The target was an HPr domain-containing protein from Paenibacillus, possibly just one domain of it: MRVHEFIVQSDYDQQELIQISNLASSFISQIIITYTDPNDNEHVIDVKSLLGMILQPINAGTRIRLSTRGKDELEALETLIDCFSRVQGLEAEH

The starting design was a 92-residue minibinder: QNAHWGTLKGVREILREVYLEVAGDPKATAEATRQANKRADEFRDRLRALGVSASEDEPFGFPSEEARRAAEALYRLMIRLFRILVRQLLAQ

Predicted starting complex, target first:
Amino acid sequence: MRVHEFIVQSDYDQQELIQISNLASSFISQIIITYTDPNDNEHVIDVKSLLGMILQPINAGTRIRLSTRGKDELEALETLIDCFSRVQGLEAEH
Amino acid sequence: QNAHWGTLKGVREILREVYLEVAGDPKATAEATRQANKRADEFRDRLRALGVSASEDEPFGFPSEEARRAAEALYRLMIRLFRILVRQLLAQ
Repeated sequence: MRVHEFIVQSDYDQQELIQISNLASSFISQIIITYTDPNDNEHVIDVKSLLGMILQPINAGTRIRLSTRGKDELEALETLIDCFSRVQGLEAEH
Repeated sequence: QNAHWGTLKGVREILREVYLEVAGDPKATAEATRQANKRADEFRDRLRALGVSASEDEPFGFPSEEARRAAEALYRLMIRLFRILVRQLLAQ
């Protein structure tokens, strides 16, 4: 299992969330995001789930944990970190 | 077409048809089926979280009018998002 934590720098739009979910679906590994809301409730999102990604939007400032488990877990983690950080790159360009 | 979404079999068929419509290729049946079934399974799980009795061939059993409205809203959202997903898959 591979794990990476980061703080979301800006909101993702629907197109970006669908793109992330499609990319995640190309990997064999299980791919999840977890975060704890202000009420200490843990939320688990399957990144391969279209409705999961859209119905539980990840807002700027949220600390999330991206986890991958499976045969291609390292490649999946590295690819998805890059995909999520495209928004961070846009944020850096301000 | 709303009458068809009242069973999981109907939802799978509608999603498959949406895939083939966006693809513009009636020979993409295997991928359309795989994608339709994946999203229908996610929809099924969301319905069950609302307390809906969701089965392949029987009409959905709603525990309340609120659950029925939520399920319909979820279905309409899923169809809209699925069109976007398929366009992205086919673009690469």

The site centred on the target's hydrophobic Ile18, Leu50, Leu51, Ile54 and Leu55, all in helices. Polar residues bordered them, including Gln15, Gln19 and Asn22 and, in a loop, Lys48 and Ser49. All structures and effects on binding described here were a prediction model's presumably sensible guesses, and none was measured.

From the binder's second helix, Arg39 hydrogen-bonded to the backbone of target Lys48, Glu42 bonded to target Ser49 and the Leu50 backbone, and Arg46 lay against target Leu51 and Leu55. From its third helix, Leu74, Met78, Leu81, Ile84 and Leu85 covered the hydrophobic patch, while Gln88 and Leu89 reached the polar border. This design was the first incumbent, the running best from which each variant was made and against which it was judged.

The first variant had methionine in place of Phe43 and lysine in place of Leu81, and was predicted to bind far worse. No reliable pose emerged. Phe43, in the second helix, had only grazed target Leu51, whereas Leu81 had sat among target Ile18, Leu50 and Ile54. Burying a charge there was the likelier problem, although the two changes were not separated.

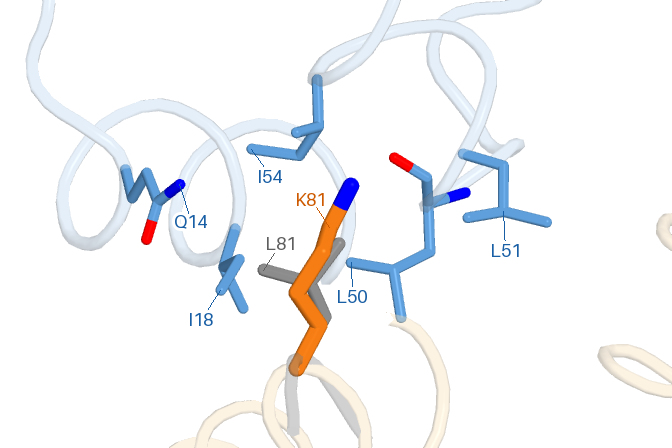
Lysine in place of Leu81, laid onto the incumbent's pose near target Ile18, Leu50 and Ile54, with the old side chain gray, the new one orange and target residues blue. These views use one predicted model apiece and draw its polar contacts as dashes; the description keeps to bonds found in a majority of the models.

Asparagine in place of Asp25 was predicted to be harmless, with no real gain. Neither side chain made lasting contact with the target from this binder loop, so the lost charge presumably mattered little. The incumbent stayed.

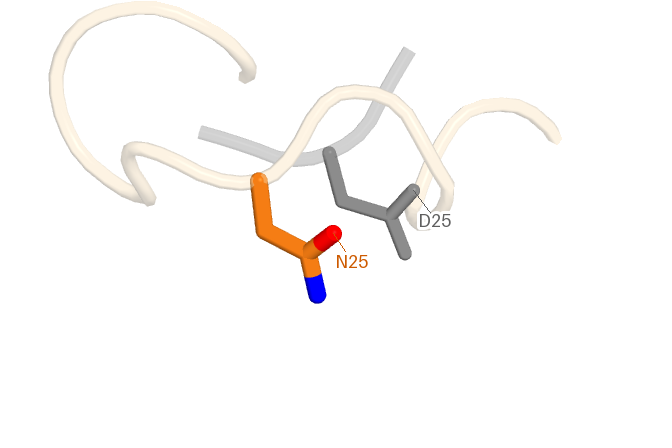
Asparagine in place of Asp25, with no target residue near enough to be drawn.

With tryptophan in place of Met78, computed binding went down sharply. The flexible methionine had rested on target Leu51, and the variant could not be placed with confidence. A large, rigid indole probably did not fit that space.

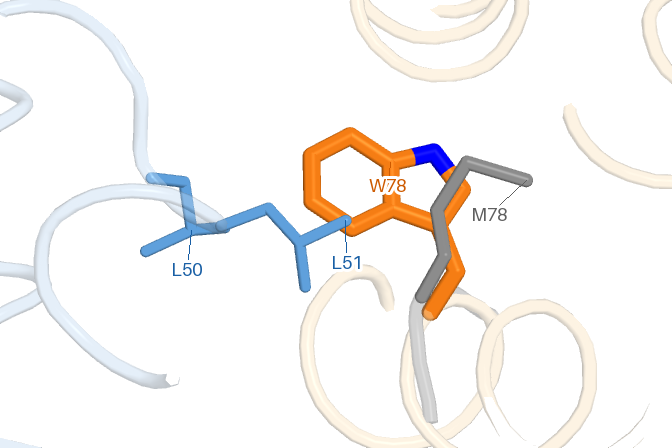
Tryptophan in place of Met78, beside target Leu50 and Leu51.

Threonine in place of Leu85 was predicted to be very damaging. The leucine had touched target Ile18, Asn22 and Leu50, with a backbone hydrogen bond to Asn22. No dependable complex remained to inspect, but threonine, being short and branched at its beta carbon, may have both lost reach and suited the helix poorly.

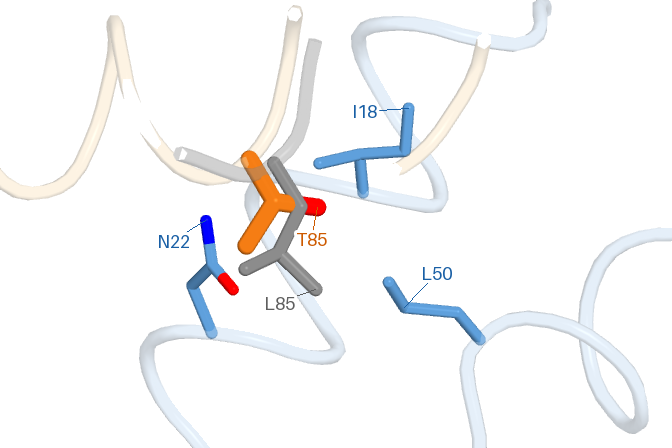
Threonine in place of Leu85, with target Ile18, Asn22 and Leu50.

A variant with leucine in place of Glu42 and phenylalanine in place of Leu85 was predicted to bind much more weakly, and its pose was uncertain. Leucine could not accept the glutamate's hydrogen bonds from target Ser49 and the Leu50 backbone, while phenylalanine may have crowded target Ile18 and Asn22. Either change could have been responsible.

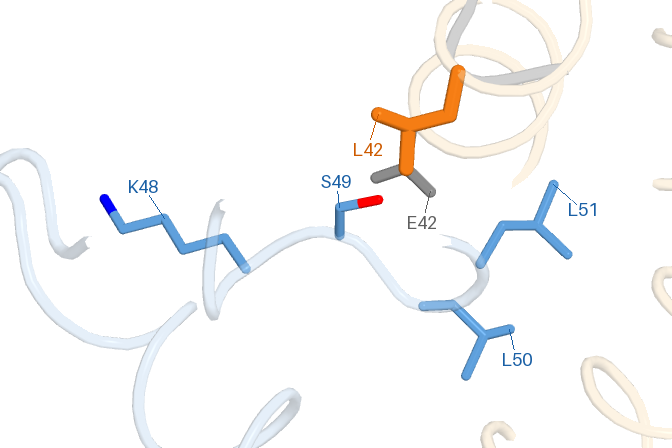
Leucine in place of Glu42, laid onto the incumbent's pose beside target Lys48, Ser49, Leu50 and Leu51.

Arginine in place of Lys38 was predicted to be helpful, and this variant became the incumbent. From the second helix, the lysine had brushed target Ser25 and Lys48, while the arginine kept the positive charge and brushed only Ser25. These faint contacts did not explain the gain.

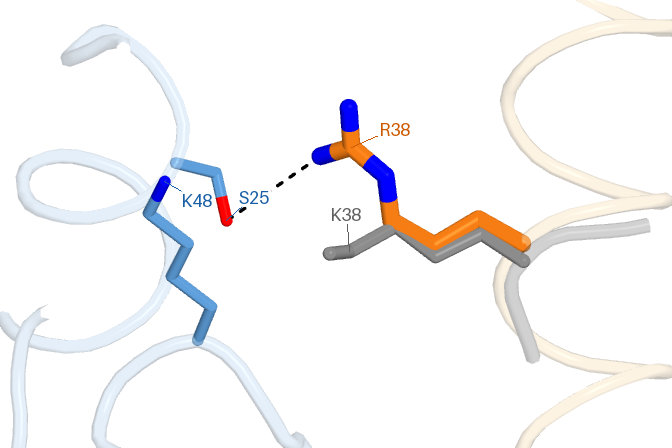
Arginine in place of Lys38, near target Ser25 and Lys48.

Leucine in place of Ile84 sent computed binding down and was dropped. Both isomers lay against target Ile18, but contacts vanished elsewhere: binder Arg39 lost its bond to the target Lys48 backbone, Leu81 left target Ile18, and Leu85 left target Leu50. The different branching may have shifted how the binder sat.

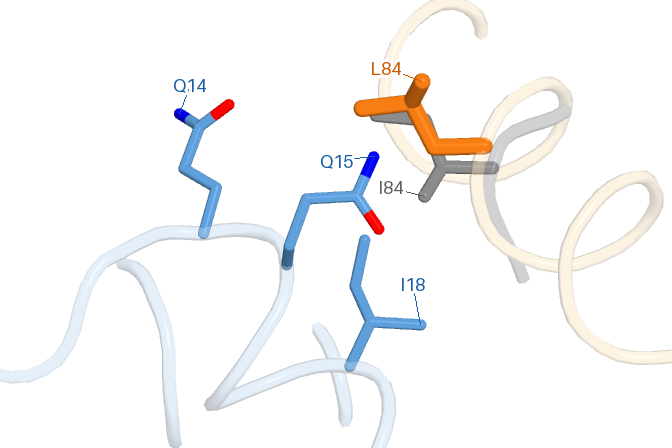
Leucine in place of Ile84, with target Gln14, Gln15 and Ile18.

Together, leucine in place of Arg39 and glutamate in place of Pro59 were predicted to be advantageous, and both joined Arg38 in the incumbent. Arg39 had bonded to the target Lys48 backbone and leaned on target Leu50. Leu39 gave up the bond but covered both Leu50 and Leu51, plausibly a better match for that nonpolar surface. The gain came even though binder Leu77 lost contact with target Leu55, and binder Leu81 and Leu85 with target Leu50. Position 59, in a loop, had no persistent target contact before or after, so Leu39 was the likelier contributor, though no variant isolated it.

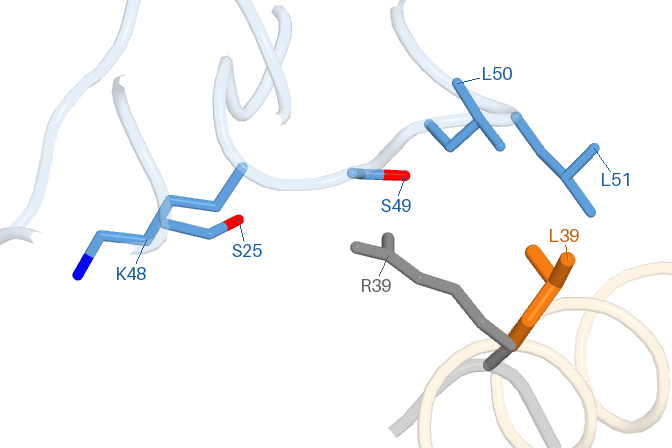
Leucine in place of Arg39, near target Lys48, Ser49, Leu50 and Leu51.

With aspartate in place of Asn37, computed binding stayed about level, and the change was not kept. Although this position lay in the second helix, neither residue engaged the target steadily, which probably let it absorb the new charge.

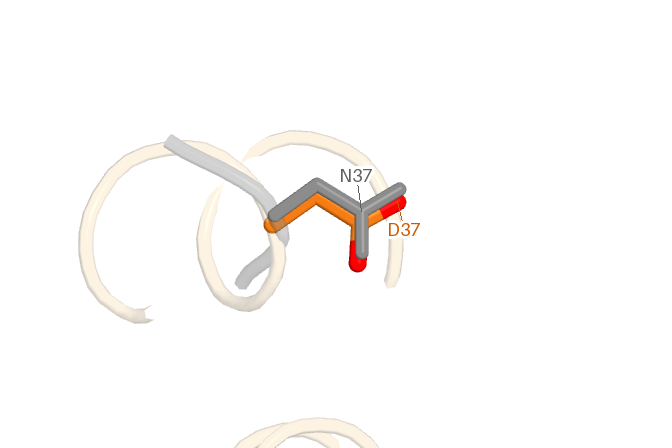
Aspartate in place of Asn37, with no target residue close enough to show.

The variant with lysine in place of Leu85 was predicted to bind more tightly and took over as incumbent. By this stage the leucine had rested only on target Ile18. Lysine kept that contact and hydrogen-bonded to target Asn22 through both backbone and side chain. Binder Met78 also regained target Leu51, and binder Leu81 regained target Leu50. Lysine seemed to suit the edge of the patch, offering a hydrocarbon stem to the isoleucine and an amino group to the asparagine.

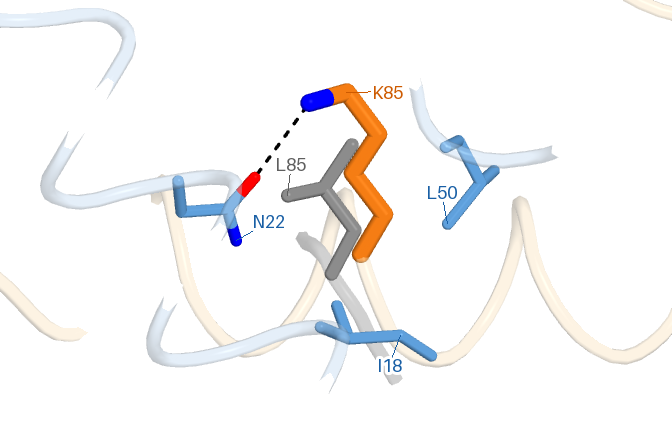
Lysine in place of Leu85, with target Ile18, Asn22 and Leu50.

Histidine in place of Glu42, paired with arginine in place of Lys85, was predicted to be very harmful. No convincing pose was found. In the incumbent, Glu42 bonded to target Ser49 and the backbones of Leu50 and Leu51, a network that histidine was unlikely to reproduce. Arginine's broader tip might also have fitted poorly at target Asn22, so the blame could not be assigned.

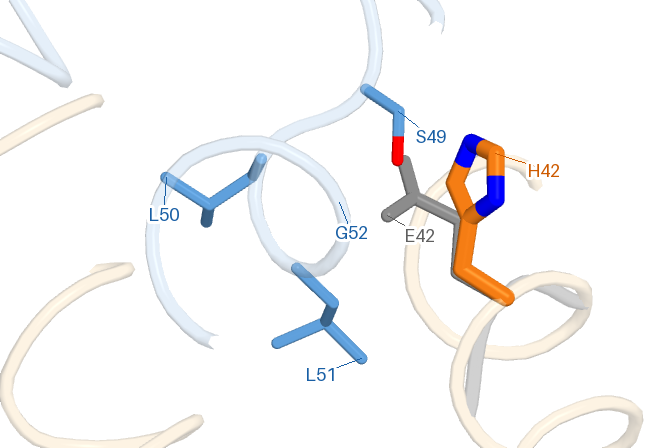
Histidine in place of Glu42, laid onto the incumbent's pose beside target Ser49, Leu50, Leu51 and Gly52.

Glutamine in place of Arg46 was predicted to be tolerated, but brought no clear benefit and was not carried forward. Arginine had lain against target Leu55, and glutamine touched both Leu51 and Leu55. The position apparently contributed through its side-chain carbons more than its charge.

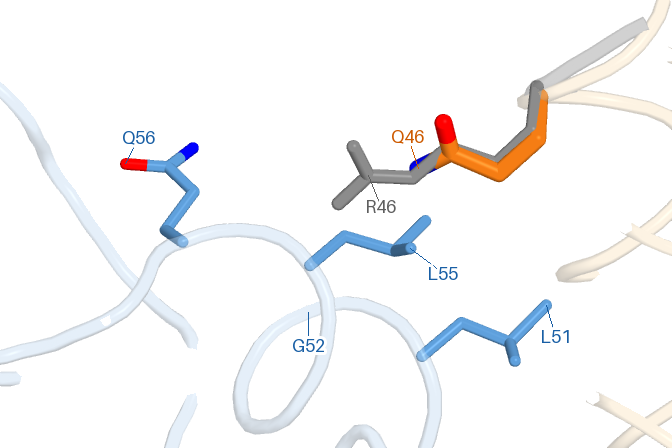
Glutamine in place of Arg46, near target Leu51, Gly52, Leu55 and Gln56.

With tyrosine in place of Ile84, the design was predicted to bind worse. The ring kept target Ile18 and added target Gln15, and binder Arg38 gained contact with target Lys48. The contacts therefore did not account for the loss. Taken with the leucine variant, the result suggested a preference for isoleucine's compact shape.

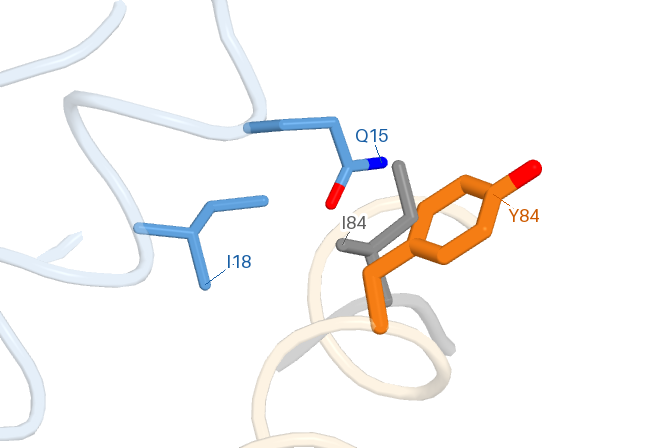
Tyrosine in place of Ile84, beside target Gln15 and Ile18.

When threonine stood in place of Glu42 and serine in place of Leu89, computed binding went down steeply, leaving no trustworthy pose. Threonine was probably too short to make the glutamate's bonds around target Ser49, and serine offered little to replace leucine's packing against target Asn22. Their separate costs were unknown.

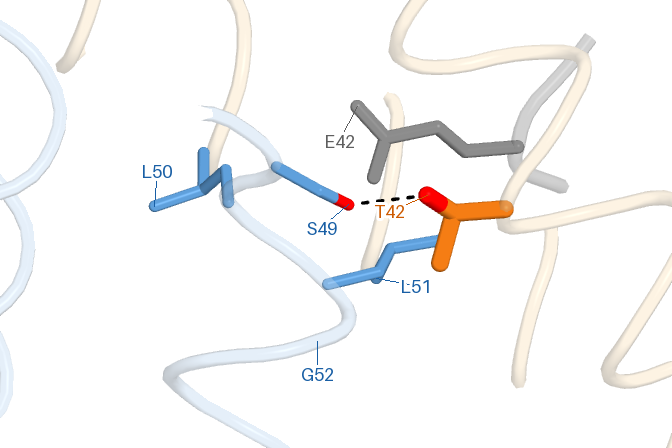
Threonine in place of Glu42, with target Ser49, Leu50, Leu51 and Gly52.

Proline in place of Glu42, on its own, was predicted to be severely damaging, and the binder could not be positioned reliably. The carboxylate that had held target Ser49 and the adjoining backbone was gone. Proline also tends to break helices, so the loss may have reflected a distorted second helix as well as missing bonds.

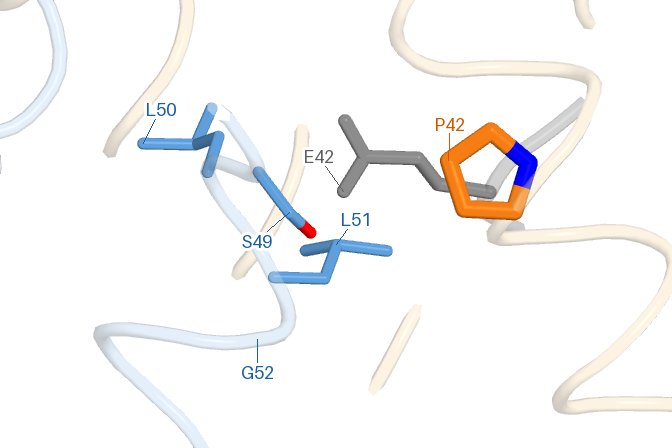
Proline in place of Glu42, laid onto the incumbent's pose near target Ser49, Leu50, Leu51 and Gly52.

Isoleucine in place of Lys85 gave a variant predicted to bind far more weakly. It touched target Ile18 and Leu50 but made no hydrogen bond to Asn22. Binder Met78 lost target Leu51 and binder Leu81 lost target Leu50, and new contacts from Arg38 to target Asn22 and Leu50 did not compensate. Since leucine had served here earlier while threonine fared badly, beta branching was a plausible liability beyond the lost bonds.

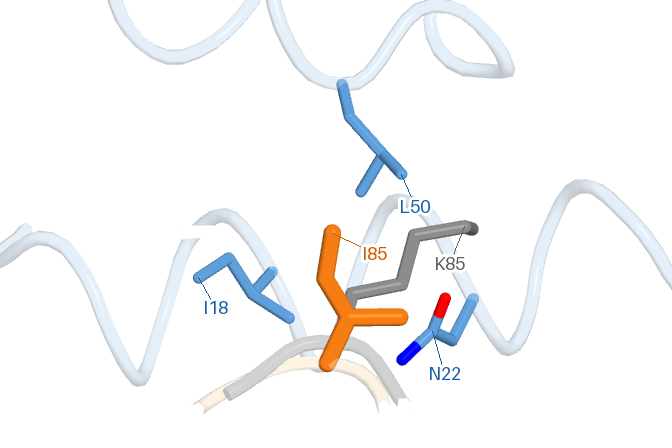
Isoleucine in place of Lys85, with target Ile18, Asn22 and Leu50.

The best design overall carried arginine in place of Lys38, leucine in place of Arg39, glutamate in place of Pro59 and lysine in place of Leu85. It had a confidently modelled interface and was predicted to bind far better than the start.

Its sequence was: QNAHWGTLKGVREILREVYLEVAGDPKATAEATRQANRLADEFRDRLRALGVSASEDEEFGFPSEEARRAAEALYRLMIRLFRIKVRQLLAQ

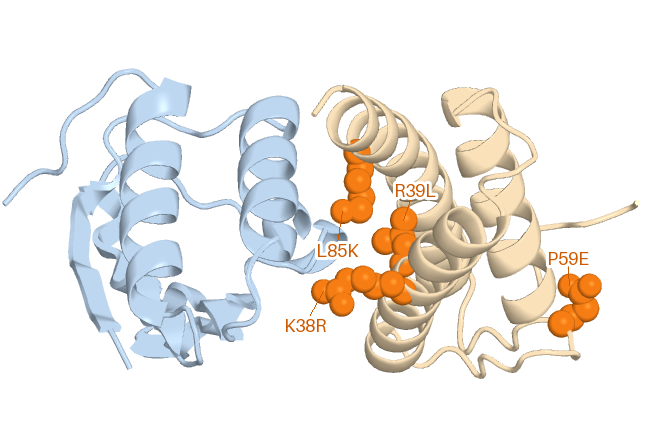
The whole final complex, with the target pale blue, the binder pale orange and the side chains that differ from the start as orange spheres.

For this target, the predictions favored a nonpolar binder face of Leu39, Leu74, Met78, Leu81 and Ile84 over target Ile18, Leu50, Leu51, Ile54 and Leu55, with polar anchors around it. Glu42 held target Ser49 and the neighbouring backbone, and every variant lacking it fared much worse, though only proline was tried alone. At position 85 they favored lysine, long enough to cross target Ile18 and bond to Asn22. Beside it, binder Gln88 bonded to the backbones of target Gln15 and Gln19, and binder Leu89 rested on Asn22. Arginine was preferred at 38 for unclear reasons, while positions 25, 37 and 46 accepted the polar changes tried. The predictions argued against a bulky ring at 78, leucine or tyrosine at 84, beta-branched residues at 85 and, less certainly, a buried charge at 81.